The binding site on this NUDIX hydrolase from Cytophagales poses a mixed chemical problem. Its strands present greasy side chains, its loops expose polar backbone groups, and several acidic residues lie nearby. A binder has to cover the nonpolar surface while compensating any polar group it takes away from water.

Target sequence: MKVRPAVVLRQNDSVLLMHYRYGDTDVFALPGGNPDPGEDLEATLERELEEELGISIQVSQLLFCGVVNNGGRREDVLHCVFMGDWLGGDPALNPEHTTARAIVWQPLDTLPDLNLYPNVGEAILDYHAALLPTAYLGYIDQPFF

The starting design is a 64-residue minibinder that meets the site with two helices: SETLFEQFLQKLRELEAEAQRELAAAKAAGDEAGQRATLERAQRLIKKAIDEFGPQDEEEEREQ

Here is the predicted structure of the unmutated complex.
Amino acid sequence: MKVRPAVVLRQNDSVLLMHYRYGDTDVFALPGGNPDPGEDLEATLERELEEELGISIQVSQLLFCGVVNNGGRREDVLHCVFMGDWLGGDPALNPEHTTARAIVWQPLDTLPDLNLYPNVGEAILDYHAALLPTAYLGYIDQPFF
Amino acid sequence: SETLFEQFLQKLRELEAEAQRELAAAKAAGDEAGQRATLERAQRLIKKAIDEFGPQDEEEEREQ
Repeated sequence: MKVRPAVVLRQNDSVLLMHYRYGDTDVFALPGGNPDPGEDLEATLERELEEELGISIQVSQLLFCGVVNNGGRREDVLHCVFMGDWLGGDPALNPEHTTARAIVWQPLDTLPDLNLYPNVGEAILDYHAALLPTAYLGYIDQPFF
Repeated sequence: SETLFEQFLQKLRELEAEAQRELAAAKAAGDEAGQRATLERAQRLIKKAIDEFGPQDEEEEREQ
């Protein structure tokens, strides 16, 4: 099993996403990435945001986590979604560290309708509406790319 | 092994079940602050369990 952290960075009623295009499929992802060996999840996020977007963040609490089953083609992934705060820098894609084609400030209320990675748009919306009842989501239904 | 992975997920389910019992009690009492405190404690306990179990991510580097 793999563990992959991701971060919610909110500004007003929008969150920061990274837009990817795989063939004819658009995917919108929370910023994040895989830990280096021995790296904790918060440090992973801080490093990935600096590398991919050139920004400094402070990671706060884990909001929730859930498992994506990859159908035996790869190991299952435990996605760990954290709240984060912006410390500095202006977000700009670094093509040396990401293949994302755009940064998107996405309204919270649209997240459940996106092809989101991890597919937790309702959980994010429910958290911010103070309606989210759980910290462990179980299995997350993730569309294929 | 899948047994270790299954044991870890079982721990997460147990932590969540405990939180849900506490949340139900707070909801029955109309205690909104207690509901938030329960969720925040569940988040911390689950995070601690994740940190203690540790990720197994050496294989991801080829597929990223």

All structures here, and all calls on affinity in any direction, are computed estimates rather than measurements.

## Candidate 1: Leu23 to Ile

Relative to the running best, initially the starting design, Leu23 to Ile is predicted to make an equivalent binder. Leu23 in helix 1 rests against the target's loop residue Pro133, which isoleucine only grazes. Close packing here seems to matter little, and the swap is not kept.

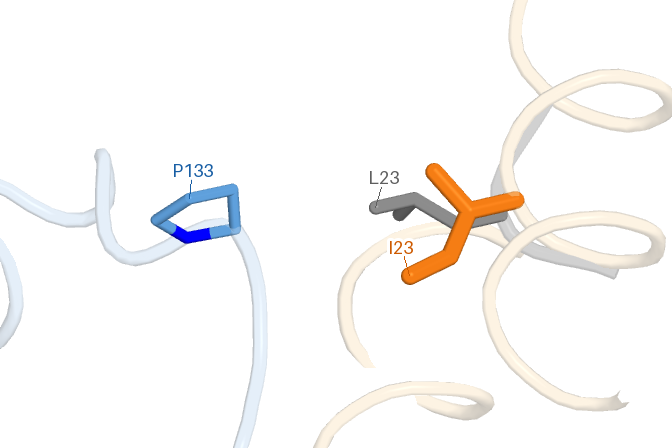
Leu23 to Ile beside the target's Pro133, with the old side chain gray, the new one orange and target residues blue. Only one of the repeated predictions is pictured each time, with dashes for its possible hydrogen bonds; the description keeps to bonds found in a majority of the models.

## Candidate 2: Gln43 to Val

Introducing Gln43 to Val sharply decreases predicted affinity. Gln43 in helix 2 lies against the target's Leu62 and Leu63 and hydrogen-bonds to their backbone. The variant cannot be placed reliably on the target, plausibly because valine has neither the reach nor the polar tip for those bonds. Gln43 stays.

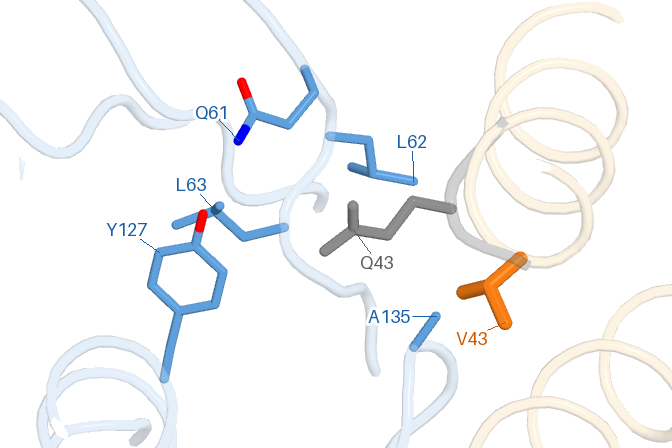
Gln43 to Val, overlaid on the earlier pose, with the target's Leu62 and Leu63.

## Candidate 3: Gln43 to Glu

Against the running best, the Gln43 to Glu variant loses heavily on predicted affinity. It has no dependable binding pose and is dropped. Glutamate nearly matches glutamine in shape, but it is charged and cannot donate a hydrogen bond to a backbone carbonyl. The target's backbone at Leu62 and Leu63 therefore appears to favor the neutral amide itself.

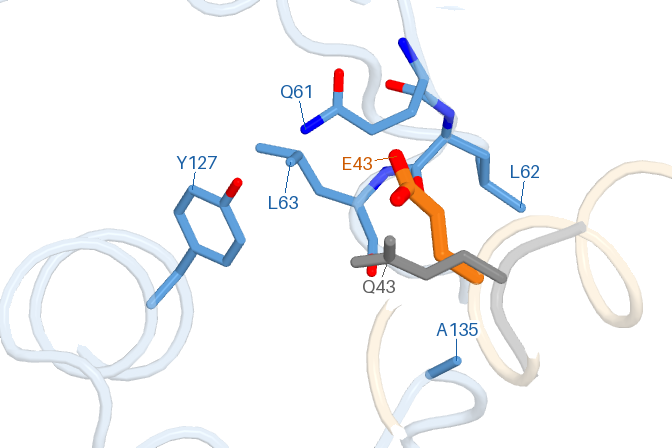
Gln43 to Glu, overlaid on the earlier pose, with the target's Leu62 and Leu63.

## Candidate 4: Ile50 to Asn

The Ile50 to Asn variant is modelled to bind far less tightly than the running best. Ile50 in helix 2 covers Cys65, Leu78 and Cys80 on the target's strands, whereas asparagine yields no convincing complex. An amide on that nonpolar patch would probably shed water without finding replacement partners. Ile50 stays.

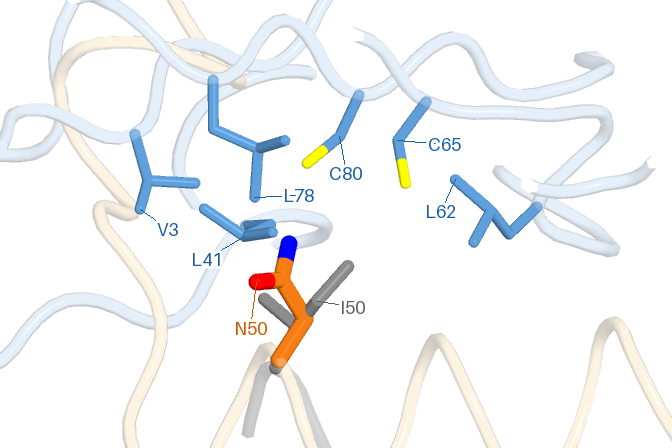
Ile50 to Asn, overlaid on the earlier pose, with the target's Cys65, Leu78 and Cys80.

## Candidate 5: Ile46 to Leu, Lys47 to His

Swapping Ile46 to Leu and Lys47 to His is expected to leave a much weaker binder. In helix 2, Ile46 touches the target's Leu62, Ala135 and Tyr136, while Lys47 forms a salt bridge with the target's Glu42 and lies along its Leu62 and Phe82. The variant finds no trustworthy placement. Shorter, mostly neutral histidine would likely forfeit the bridge, but this pair cannot assign blame. Neither swap is kept.

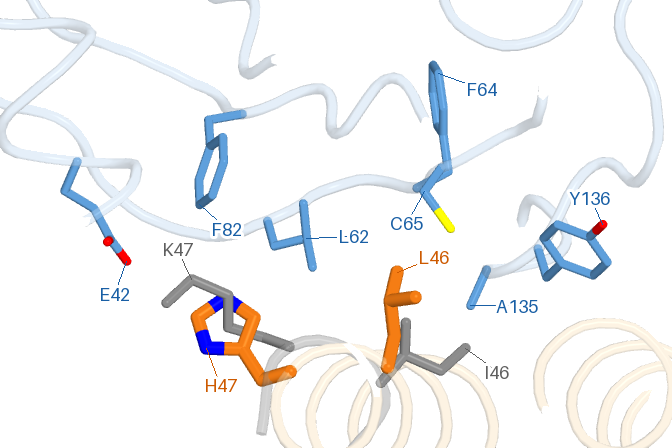
Ile46 to Leu and Lys47 to His, with the target's Glu42, Leu62, Phe82 and Tyr136.

## Candidate 6: Gln20 to Thr

The computed binding call for Gln20 to Thr is essentially no change. Gln20 in helix 1 hydrogen-bonds to the backbone of the target's Pro133, while the shorter threonine makes no lasting contact. New packing may compensate, as the binder's Leu39 and Gln43 meet the target's Tyr127 and Ala135, respectively. Gln20 stays.

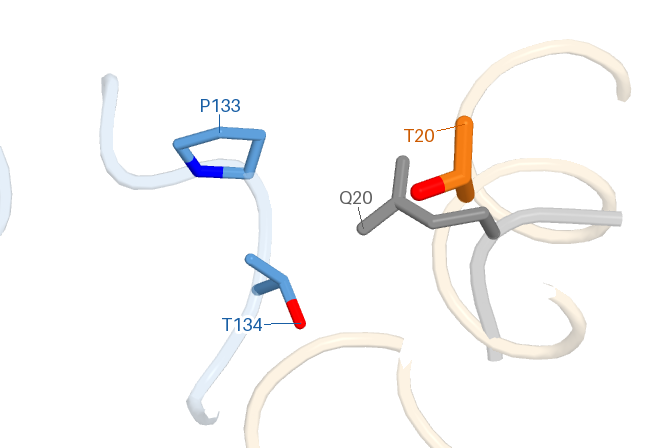
Gln20 to Thr, with the target's Pro133 and Thr134.

## Candidate 7: Gln43 to Ile, Asp57 to Phe

Relative to the running best, Gln43 to Ile with Asp57 to Phe makes a far poorer predicted binder. No reliable pose emerges, and both swaps are dropped. Asp57, late in helix 2, has no steady partner beforehand, so suspicion falls on isoleucine's inability to replace the hydrogen bonds of Gln43, although neither swap is isolated.

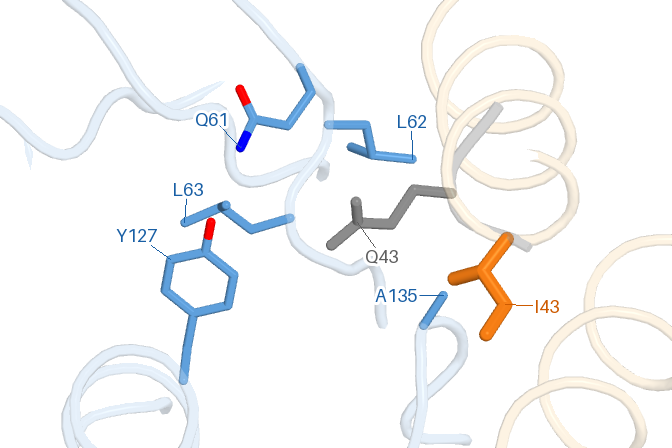
Gln43 to Ile, overlaid on the earlier pose, with the target's Leu62 and Leu63.

## Candidate 8: Phe5 to Glu

Introducing Phe5 to Glu increases predicted affinity. Phe5, early in helix 1, leans on the target's Met1. Glutamate keeps that contact and adds a hydrogen bond to the same residue's backbone, which a phenyl ring cannot offer. The binder's Phe53 also settles against the target's Met1 and Val3. Together these gains apparently outweigh placing a negative charge near the target's Glu75. This candidate becomes the running best.

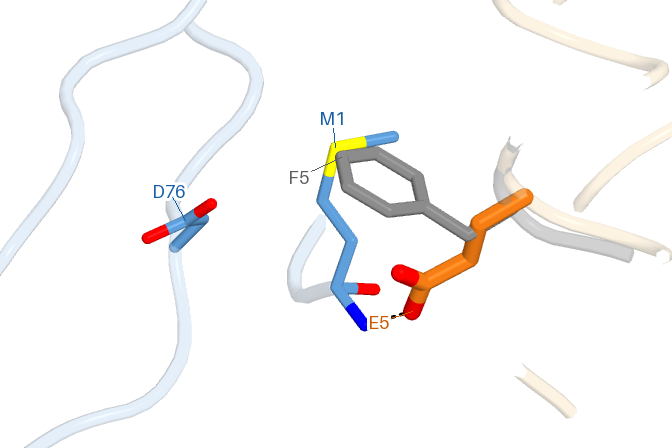
Phe5 to Glu, with the target's Met1 and Asp76.

## Candidate 9: Glu16 to Thr, Arg62 to Asn

Against the running best, the variant with Glu16 to Thr and Arg62 to Asn loses on predicted affinity. Glu16 in helix 1 grips a target loop, hydrogen-bonding to Thr134 and the backbone of Ala135 while touching Thr134 and Tyr136. Threonine merely brushes the loop. Binder position 62 makes no stable contact in either form, so the shortened side chain at 16 is the likelier cause. Neither swap is kept.

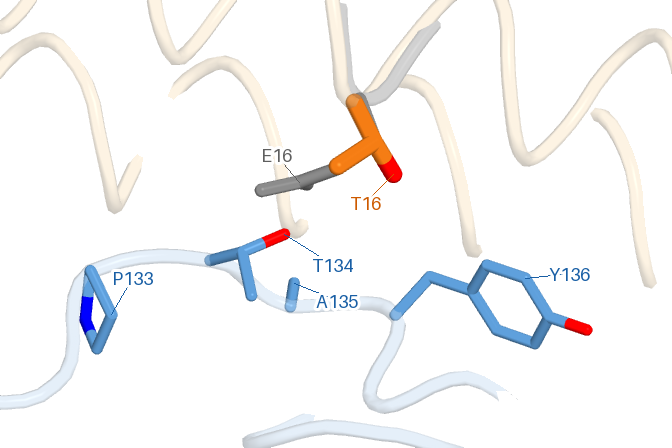
Glu16 to Thr, with the target's Thr134, Ala135 and Tyr136.

## Candidate 10: Ile46 to Leu, Gln56 to Phe

The variant with Ile46 to Leu and Gln56 to Phe is modelled to bind about as tightly as the running best. Leucine keeps the target's Ala135 and Tyr136 but loses its Leu62, and binder position 56 remains unengaged. The binder's Leu39 gains contact with the target's Ala135, while its Asp51 nears the target's like-charged Glu42. This tolerance of leucine points toward Lys47 to His as the trouble in candidate 5, though the backgrounds differ. The running best stands.

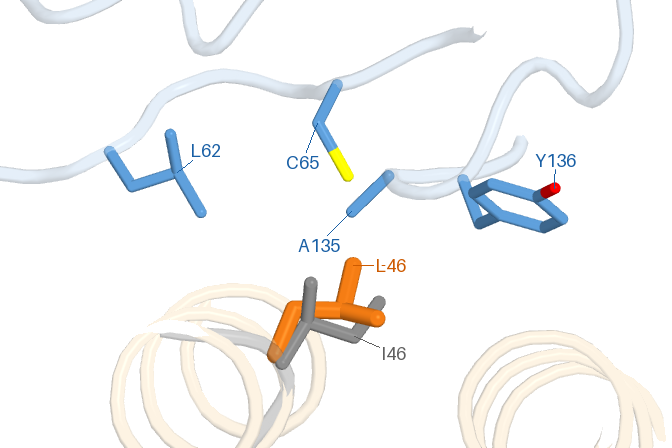
Ile46 to Leu, with the target's Leu62, Ala135 and Tyr136.

## Candidate 11: Gln56 to His

Swapping Gln56 to His is expected to leave an equally good binder. Neither side chain at this helix 2 position holds on to the target, so there is probably little to gain or lose. Gln56 stays.

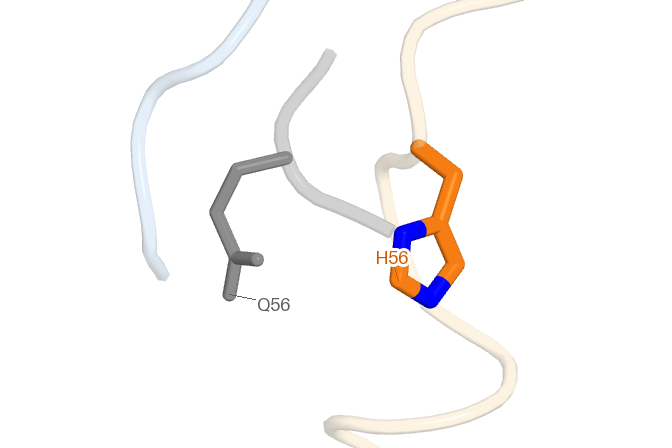
Gln56 to His, with the old binder overlaid on the new pose and no target residue near enough to draw.

## Candidate 12: Ile46 to Val

The computed binding call for Ile46 to Val is no appreciable change. One carbon smaller, valine retains the target's Leu62 and Ala135 but no longer reaches Tyr136. The binder's Ala19 and Gln43 pick up the target's Thr134 and Ala135, respectively, perhaps offsetting the loss. Ile46 stays.

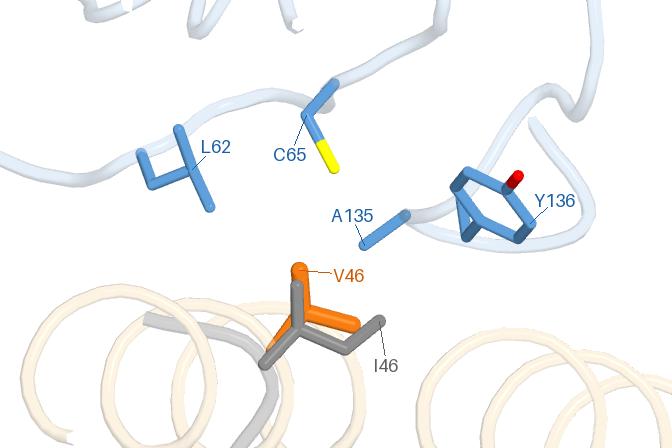
Ile46 to Val, with the target's Leu62, Ala135 and Tyr136.

## Candidate 13: Gln20 to His, Gln43 to Phe

Relative to the running best, Gln20 to His with Gln43 to Phe is predicted to make a much poorer binder. Both glutamines hydrogen-bond to target backbone, at Pro133 and Leu63 respectively, and the variant has no credible docked arrangement. Since position 20 tolerates threonine, the bulky nonpolar ring at 43 is the stronger suspect. Both swaps are dropped.

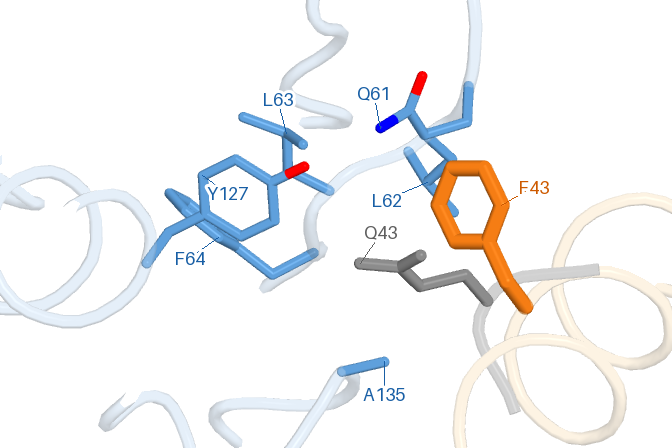
Gln43 to Phe, overlaid on the earlier pose, with the target's Leu62, Leu63 and Phe64.

## Candidate 14: Glu16 to Asp, Gln43 to Met

Introducing Glu16 to Asp and Gln43 to Met greatly decreases predicted affinity. Aspartate still bonds to the target's Thr134 and touches Tyr136, but misses the backbone of Ala135. Methionine rests on the target's Leu63 without a hydrogen bond and loses Leu62. The binder's Ile46 and Lys47 also slip off the target's Tyr136 and Leu62, respectively. Losing two backbone bonds may loosen the surrounding packing. Neither swap is kept.

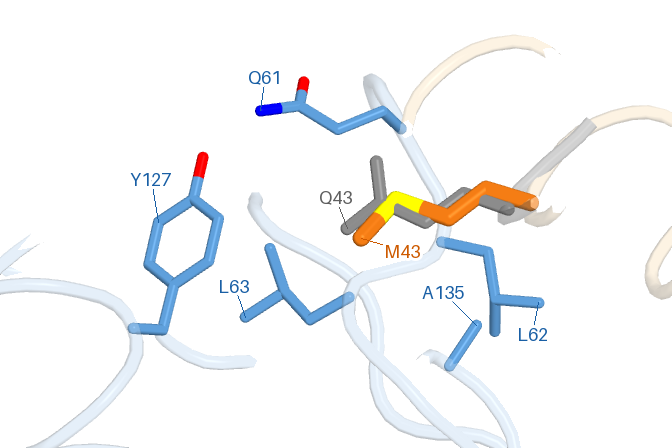
Gln43 to Met, with the target's Leu62, Leu63 and Ala135.

## Candidate 15: Gln56 to Asn

Against the running best, the Gln56 to Asn variant ties on predicted affinity. Neither amide has a persistent target partner, which fits the indifference to histidine and phenylalanine here. The running best is unchanged.

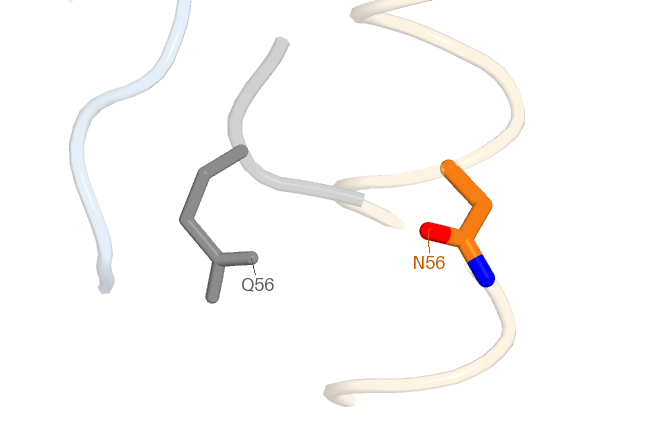
Gln56 to Asn, with the old binder overlaid on the new pose and no target residue within drawing range.

## Candidate 16: Gln43 to Met

The Gln43 to Met variant is modelled to bind far less tightly than the running best. Its placement is uncertain, and it is dropped. This swap thus suffices for a large loss without the aspartate of candidate 14. Methionine offers similar length and flexibility, again suggesting that what counts is the amide's bond to the backbone of the target's Leu63.

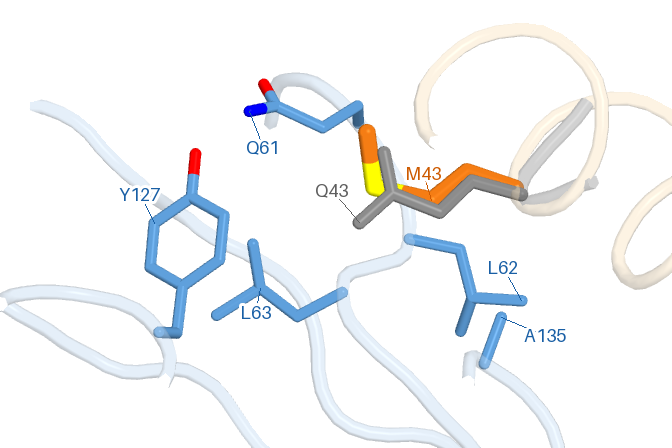
Gln43 to Met, overlaid on the earlier pose, with the target's Leu62 and Leu63.

## Candidate 17: Gly54 to Ile, Asp57 to Gln

Swapping Gly54 to Ile and Asp57 to Gln is expected to leave a stronger binder. In helix 2, Gly54 has no side chain to offer, whereas isoleucine reaches the target's nonpolar Val3 and Leu41. Asp57 only skims the target's Gly38, whereas glutamine hydrogen-bonds to the backbone of its Met1. Replacing glycine may also steady the helix. The two contributions cannot be separated, and both swaps are carried forward.

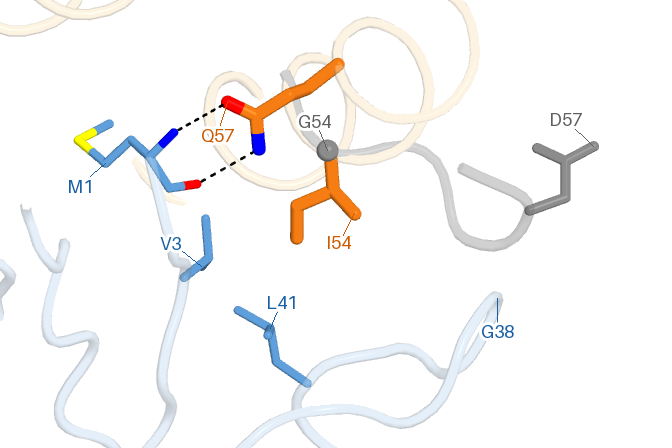
Gly54 to Ile and Asp57 to Gln, with the target's Met1, Val3, Gly38 and Leu41.

## What this target wants

Candidate 17 is the overall best, carrying Phe5 to Glu, Gly54 to Ile and Asp57 to Gln. It is predicted to bind far better than the start, through a confidently modelled interface.

Final sequence: SETLEEQFLQKLRELEAEAQRELAAAKAAGDEAGQRATLERAQRLIKKAIDEFIPQQEEEEREQ

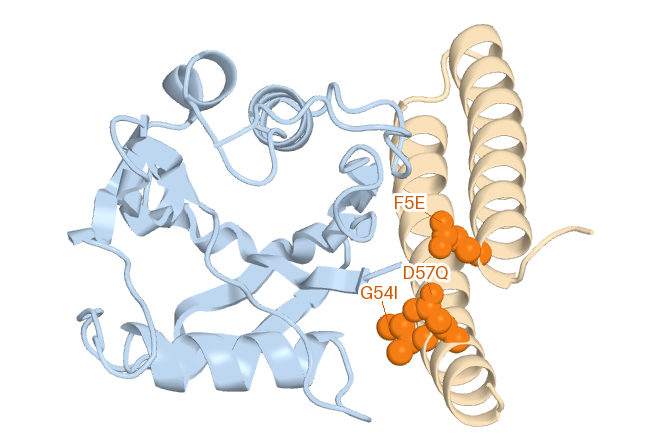
The whole final complex, with the target pale blue, the binder pale orange and the side chains that differ from the start as orange spheres.

The predictions favor a helix 2 that combines a precise polar contact with nonpolar cover. Gln43 bonds to target backbone, and every candidate replacing it fares far worse, whether the substitute is aliphatic, aromatic or acidic. Ile50 suits the target's Cys65, Leu78 and Cys80, where polar asparagine is best avoided. Position 46 accepts isoleucine, valine and apparently leucine, while position 47 probably needs a long positive side chain for the target's Glu42.

Around this core, the models favor a full-length Glu16 against the target's Thr134 loop, Glu5 beside its Met1, and the pairing of nonpolar Ile54 with hydrogen-bonding Gln57 near the target's N-terminus. Binder positions 20, 23 and 56 tolerate the swaps tried. Above all, the predictions favor keeping the amide at 43 and the nonpolar side chain at 50 while extending contact toward the target's Met1, Val3 and Leu41.